# Recognition of an acylphosphatase by a nanobody

An aspartate sits at the end of a largely nonpolar stretch of helix in the target, an acylphosphatase from the Patescibacteria group. A nanobody was edited against this protein in successive rounds, each starting from the best design so far, called the parent. All structures and binding effects described here were computed, not measured in a laboratory.

Target: MSEKQSELHCIVTGRVQGVAYRNFVQAIAVDLSIKGFVANLPDGSVEVLAQGEYGVLKVFKNHLQKGPTEARVGTIYEEWREPSKEFERFTIL

Starting nanobody: EVQLVESGGGLVQPGGSLRLSCTTSTSLSSFILMGWYRQAPGKQRELVASITRRGITDYADSMKGRFTISRDNARNTVFLEMNNLTTEDTAVYYCNAGRLSPSRKLYEYWGQGTQVTVSS

Backbone model:
């Protein structure tokens, strides 16, 4: 069953900066052919914007909650959207 | 045509172990994601575990620590090792694979399922 492209926007809280979280997120995104970005925010959280099939993005979100070994992921604030512009790859900003 | 064939189901006592296999008719590398789902009588199908092309795994919270998904590219086979089984694990287990078209449309493929029954 094909799915239209979706966009997942997440703000990831917890101990998620300085623990290789962005590298972890990019590795998963590339492996799942997800496009978008991941960035550290000034308040210590991490922003993730991801475009792909809805089912694939659900798997991706589960990985965001786990994080790498050194991370302590708290609440993930998620919003599902329709893509308004296309990304060609998944970038660490 | 993509075909997924599950095997390894059966009857097992609580606390026991079972290994499921899913053999595909095409190279495993052609799928961006493969996984196992299960459906118990009267319940909705639920994800058990998934694995990416490069071996990154994910598990439903209730299966974490008891189940292990793995892949063997040479044999075009994905495995689910199930340990410490309980009656709550009784279900039909389905292999699933997803492939992206060049236009990034997801095509899903499903096996016919294999029954796992945990009973004393």
């Amino acid at each position: 069953m094909s799915e239209k492209q979706s966009e997942l926007h997440c703000i990831v809280t917890g101990r998620v900066q300085g623990v290789a979280y962005r590298n972890f997120v990019q590795a998963i995104a590339v492996d799942l052919s997800i496009k978008g970005f991941v960035a550290n925010l000034p308040d210590g959280s991490v922003e993730v914007l991801a475009q792909g099939e809805y089912g694939v993005l659900k798997v991706f979100k589960n990985h965001l909650q786990k994080g790498p070994t050194e991370a302590r992921v708290g609440t993930i604030y998620e919003e599902w959207r329709e893509p308004s512009k296309e990304f060609e790859r998944f970038t660490i900003l | 045509e993509v075909q997924l064939v599950e095997s390894g189901g059966g009857l097992v006592q609580p606390g026991g172990s079972l290994r499921l296999s899913c053999t595909t008719s095409t190279s495993l590398s052609s799928f961006i994601l493969m996984g196992w789902y299960r459906q118990a009588p009267g319940k909705q199908r639920e994800l058990v575990a998934s694995i990416t092309r490069r071996g990154i795994t994910d598990y439903a919270d209730s299966m974490k620590g008891r189940f292990t998904i793995s892949r063997d590219n040479a044999r075009n086979t994905v495995f689910l090792e199930m340990n410490n089984l309980t009656t709550e694990d009784t279900a039909v287990y389905y292999c699933n694979a997803g492939r992206l078209s060049p236009s990034r449309k997801l095509y899903e493929y499903w096996g016919q399922g294999t029954q796992v029954t945990v009973s004393s």

Residues are numbered sequentially along each chain, not by an antibody scheme. Edits always refer to the binder.

Round 1. Predicted affinity for the target after I56Y, in CDR2, was greatly improved. The starting design had no reliable placement, whereas the variant settled with its new tyrosine against target I28. A broad ring probably covered this nonpolar helix surface better than a branched aliphatic chain could. The variant became the parent.

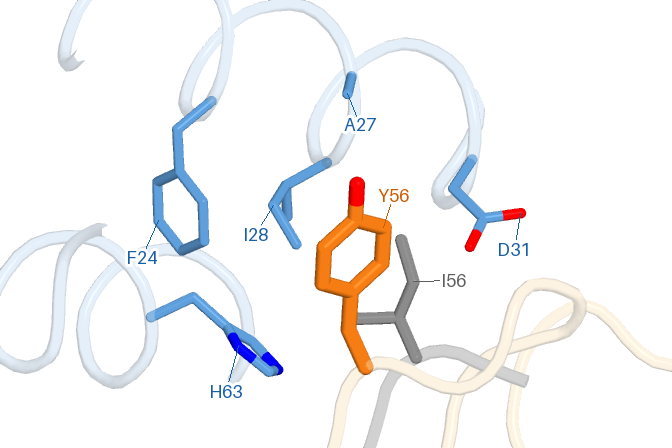
I56Y near target F24, A27, I28 and D31, with the old side chain in gray, the new one in orange and target residues in blue. Each close-up shows one of several predicted models, with close polar atoms joined by dashes; the text follows the consensus of the predictions, so the two can differ.

Round 2. R53K, also in CDR2, seemed inconsequential for predicted binding. The arginine had lain against target D31, forming a salt bridge with it and a hydrogen bond to its backbone; the lysine only grazed it. Meanwhile binder T52 came against target D31 and binder Y56 reached target A27, which may have offset the loss. The parent was kept.

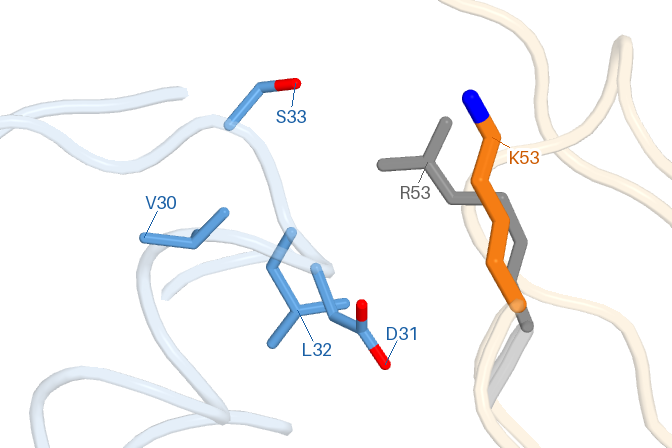
R53K beside target D31, L32 and S33.

Round 3. The change was L33A+L106K, and the modelled hold on the target became much looser. In the parent, binder L33 in CDR1 had rested on target V59, and binder L106 in CDR3 on target E53 and V56. The variant could not be placed reliably and was dropped. Shortening one leucine and putting a charge in place of the other plausibly removed nonpolar cover from the valines, though the two effects could not be separated.

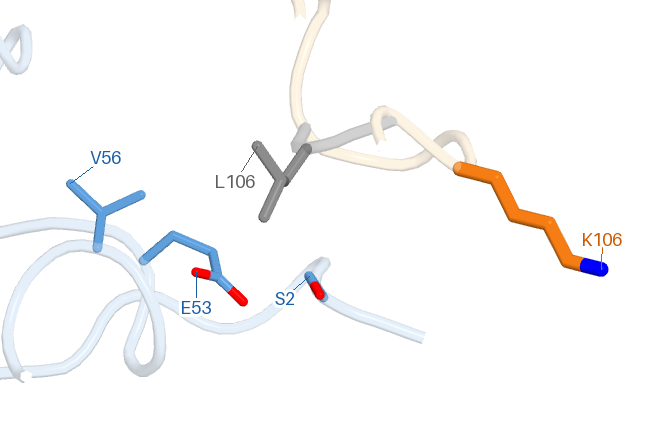
L106K near target S2, E53 and V56, with the designs superposed.

Round 4. K105R, in CDR3, counted as a neutral edit for predicted binding. The lysine had made no lasting contact, while the arginine lay against target E3 in the N-terminal loop. Touching this peripheral residue apparently added little, and the edit was not retained.

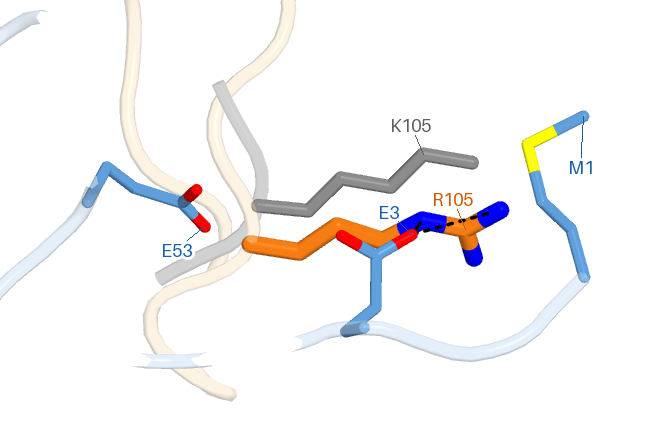
K105R near target M1, E3 and E53.

Round 5. R54K, in CDR2, was a large predicted loss for binding. The arginine had leaned on target D31, holding it through a salt bridge and a hydrogen bond from the binder backbone. With lysine the nanobody took up another position, and the new side chain met target V30 instead. The charge was the same, so charge alone evidently did not secure the arrangement. The parent stood.

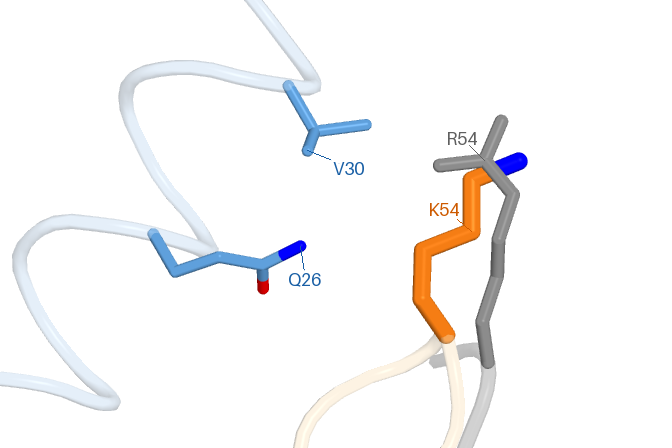
R54K near target Q26 and V30, with the designs superposed.

Round 6. Computed affinity after Y56P was reduced. The tyrosine's contact with target I28 gave way to a backbone hydrogen bond between the proline and target N23, in a different binding orientation. Proline lacks an aromatic face and restricts the backbone, either of which could have unseated CDR2. Tyrosine stayed.

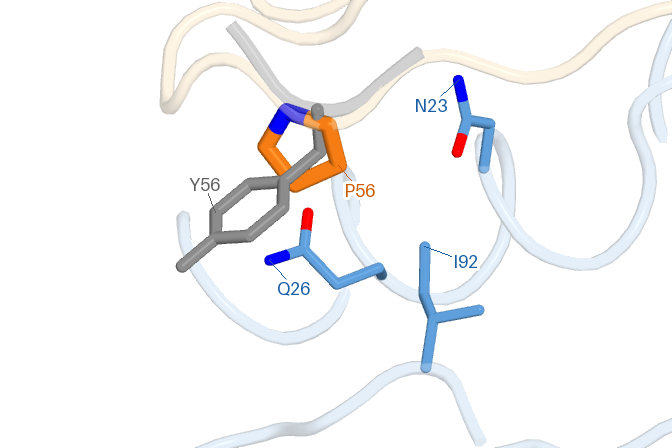
Y56P near target N23, Q26 and I92, with the designs superposed.

Round 7. R53K+D58L, both in CDR2, appeared strongly favorable to predicted binding. Binder D58 had touched and hydrogen-bonded to target N62; leucine gave up that bond but lay across both target N62 and H63. Binder K53 again only brushed target D31, binder T52 moved from target L32 to D31, and binder Y56 reached target A27. Since R53K alone had been neutral, D58L was the likely source of the gain, perhaps because leucine covered this helix without the cost of burying a charge. Both edits were carried forward.

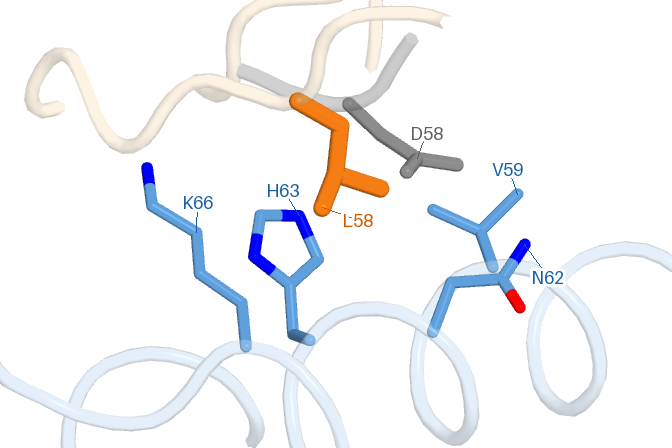
D58L beside target V59, N62, H63 and K66.

Round 8. With L58W+L106N, the predicted hold was much looser. The tryptophan still met target N62 and H63, and the asparagine still met target E53 and V56. Elsewhere, binder T52 regained target L32, but binder R54 lost a hydrogen bond to the backbone of target A27, and binder Y56 left target F24. The bulky ring may have nudged CDR2, or the polar amide may have suited the valine poorly. Neither edit was kept.

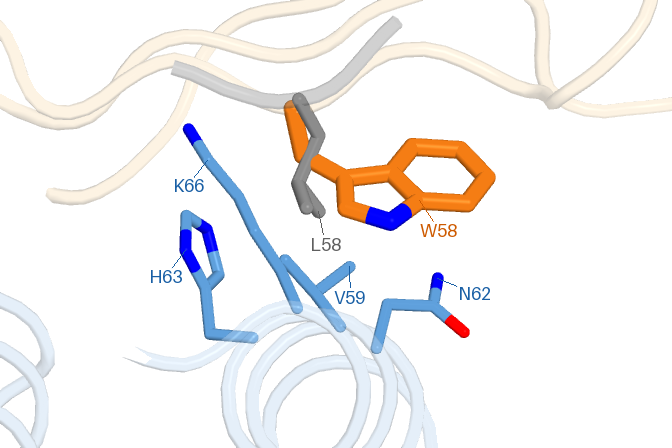
L58W beside target V59, N62, H63 and K66.

Round 9. L58K+L100V amounted to a major downgrade to predicted binding, and no dependable complex emerged. Binder L58 had covered target N62 and H63, while binder L100 in CDR3 had only skimmed target L32 and S33. A lysine brought close to target K66 could have been repelled, although a contribution from L100V was not excluded. The parent remained.

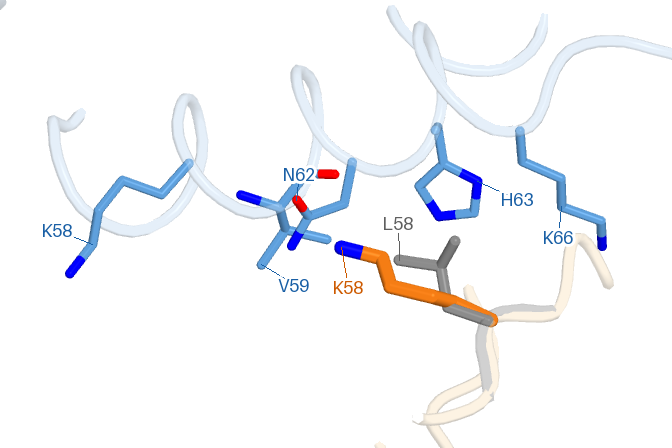
L58K near target V59, N62, H63 and K66, with the designs superposed.

Round 10. S103R, in CDR3, was binding-neutral in the predictions. The serine's contact with target S2 was exchanged for a hydrogen bond to the backbone of target M1. A main-chain hydrogen bond between this position and target E3 survived, which may explain why the side chain mattered little. The edit was set aside.

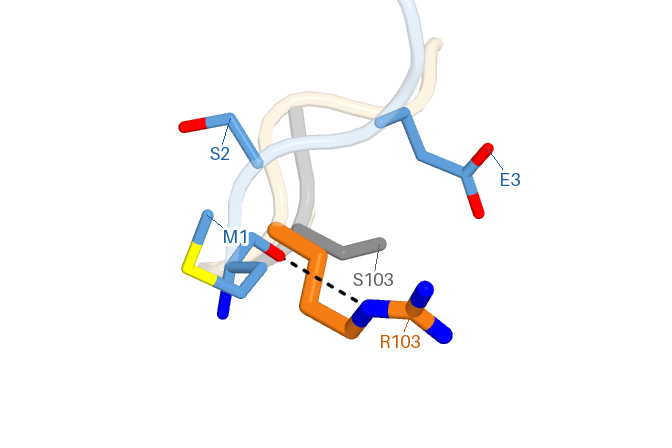
S103R beside target M1, S2 and E3.

Round 11. Predicted affinity after M34V+R54S was improved. Binder position 34, in CDR1, made no persistent contact as either residue. Serine at binder position 54 gave up the arginine's salt bridge to target D31 and its bond to the backbone of target A27, but hydrogen-bonded to D31 through both backbone and side chain. Binder I32 also gained contact with target L32. A compact hydroxyl may have fitted the aspartate more closely, or the valine may have acted indirectly on CDR1. The pair entered the parent together.

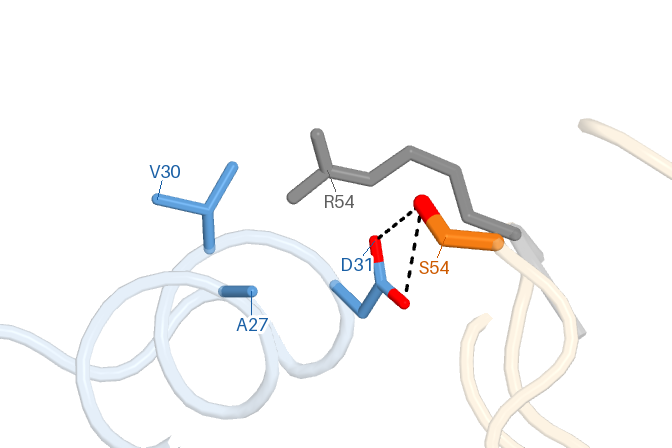
R54S beside target A27, V30 and D31.

Round 12. Y56F seemed to make no real difference to predicted binding. Phenylalanine lay against target F24, A27 and I28 just as tyrosine had. This suggested that the ring did the work and the hydroxyl was dispensable. The parent kept its tyrosine.

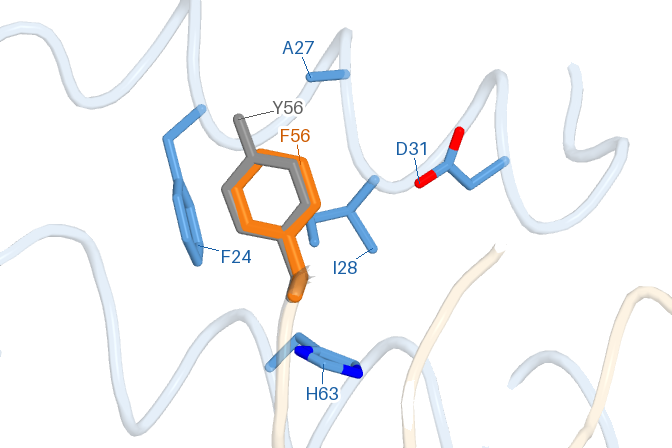
Y56F against target F24, A27 and I28.

Round 13. The change was S54K+L58D, and the computed hold was far looser. Binder S54 had bonded to target D31, and binder L58 had spanned target N62, H63 and K66; neither replacement kept a stable contact. The nanobody shifted, separating binder I32, T52 and Y56 from target L32, D31 and F24, respectively. Both replacements had accompanied poorer predictions earlier, so both may have contributed. They were discarded.

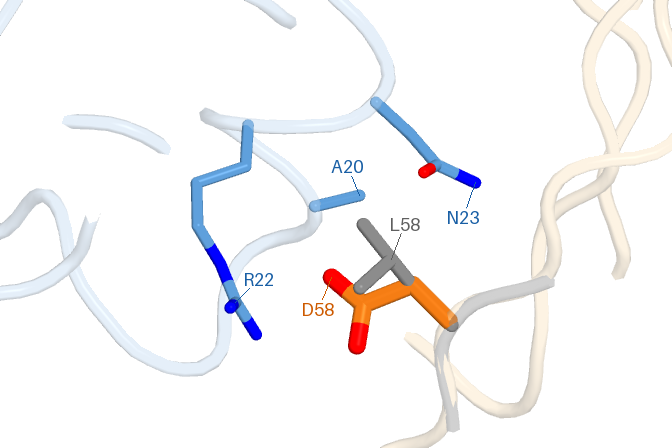
L58D with target A20, R22 and N23, the designs superposed.

Round 14. I32S, in CDR1, was a downgrade to predicted binding. The isoleucine had bridged target L32 and V56, whereas serine made only glancing contact with target D31 and L32. Binder L33 and L100 picked up target L32, and binder R104 met target S33, without making good the loss. This single edit pointed to a need for nonpolar bulk here, and isoleucine was retained.

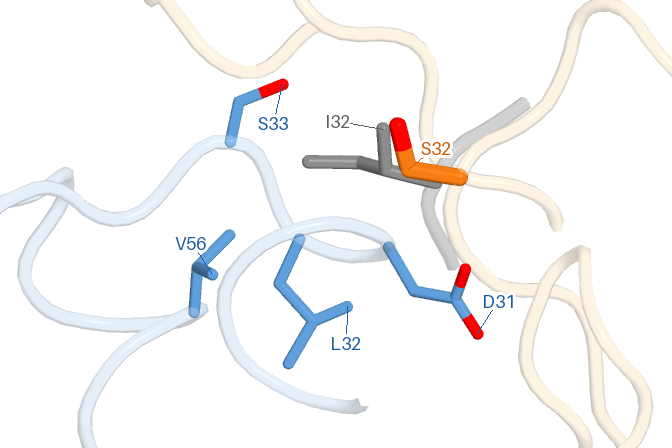
I32S near target D31, L32, S33 and V56.

Round 15. T52H+L100S was a heavy predicted loss for binding, leaving the nanobody without a trustworthy placement. Binder T52 in CDR2 had nestled against target D31 and hydrogen-bonded to it, while binder L100 had merely brushed target S33. Histidine may have been too large for the threonine's place, but L100S could also have disturbed CDR3. The parent was unchanged.

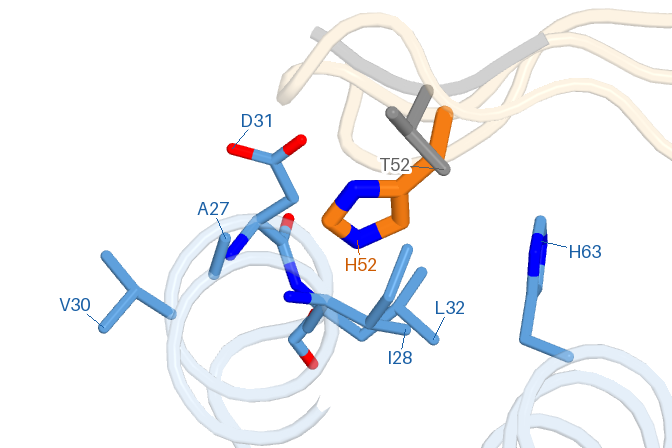
T52H near target I28, D31 and L32, with the designs superposed.

Round 16. Modelled affinity after S54L+T57Y, both in CDR2, was reduced. The binder backbone kept its hydrogen bonds at these positions, to target D31 and K66 respectively, but the side-chain bonds to the same residues disappeared. Binder T52 slid from target D31 to L32, where binder L33 also took the place of binder I32. Small hydroxyl side chains seemed better suited to these charged partners, though neither edit was tested alone. Neither was adopted.

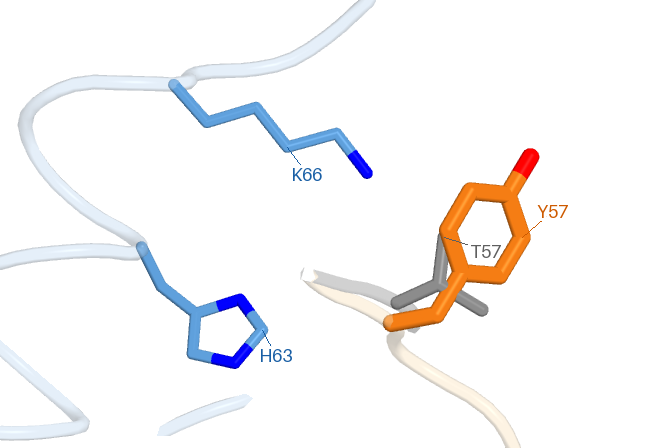
T57Y beside target H63 and K66.

Round 17. S54Y+L58I appeared strongly unfavorable to predicted binding. The tyrosine leaned on target D31 and kept the backbone hydrogen bond, but lost the one made by the serine side chain. Isoleucine touched target N62, H63 and K66 as leucine had. Binder L33 and T52 gained target L32, and the backbone of binder K53 bonded to target D31. These contacts did not explain so large a decline, and the variant was dropped.

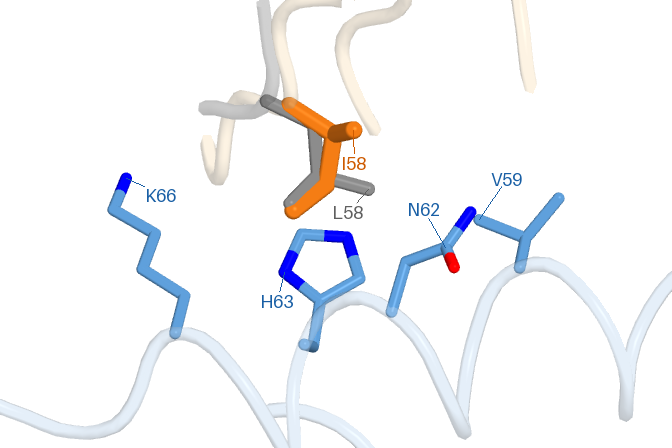
L58I beside target V59, N62, H63 and K66.

Round 18. With R104L, in CDR3, the predicted hold was neither tighter nor looser. The arginine had hydrogen-bonded to target Q5 and to the backbone of target S33; leucine kept only the packing against Q5. Those bonds at the rim were probably worth little in competition with water. The parent was kept.

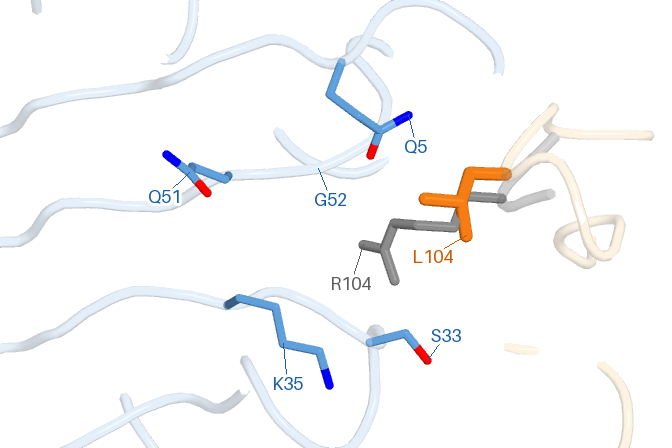
R104L near target Q5, S33, K35 and G52.

The best design overall was the parent established in round 11, carrying M34V+R53K+R54S+Y56+L58, with the last two introduced by I56Y and D58L. Its predicted binding was far better than that of the starting nanobody, and its modelled interface was confident.

Final nanobody: EVQLVESGGGLVQPGGSLRLSCTTSTSLSSFILVGWYRQAPGKQRELVASITKSGYTLYADSMKGRFTISRDNARNTVFLEMNNLTTEDTAVYYCNAGRLSPSRKLYEYWGQGTQVTVSS

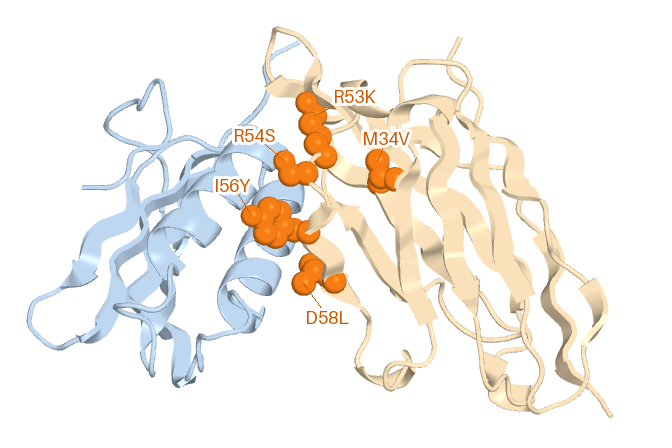
The final complex, with the target in pale blue, the binder in pale orange and the side chains that differ from the start as orange spheres.

The predictions favored a binder that covered the target's helices with well-fitted nonpolar side chains. An aromatic ring at binder position 56, either tyrosine or phenylalanine, suited target F24, A27 and I28. Leucine at binder position 58 suited target N62, H63 and K66, and isoleucine at binder position 32 suited target L32 and V56. Leucines at binder positions 33 and 106 covered target V59 and V56, although they were tested only in paired edits.

Around this core, the favored design used small hydroxyl side chains: binder T52 and S54 for target D31, and binder T57 for target K66. It needed no salt bridge to the aspartate, and binder positions 53 and 103 to 105 tolerated the substitutions tried. The predictions argued against proline at binder position 56, serine at 32, lysine at 54 and charge at 58. With less certainty, because the edits came in pairs, they also discouraged bulky replacements at binder positions 52, 54 and 57, tryptophan or isoleucine at 58, and giving up the leucines at 33, 100 and 106.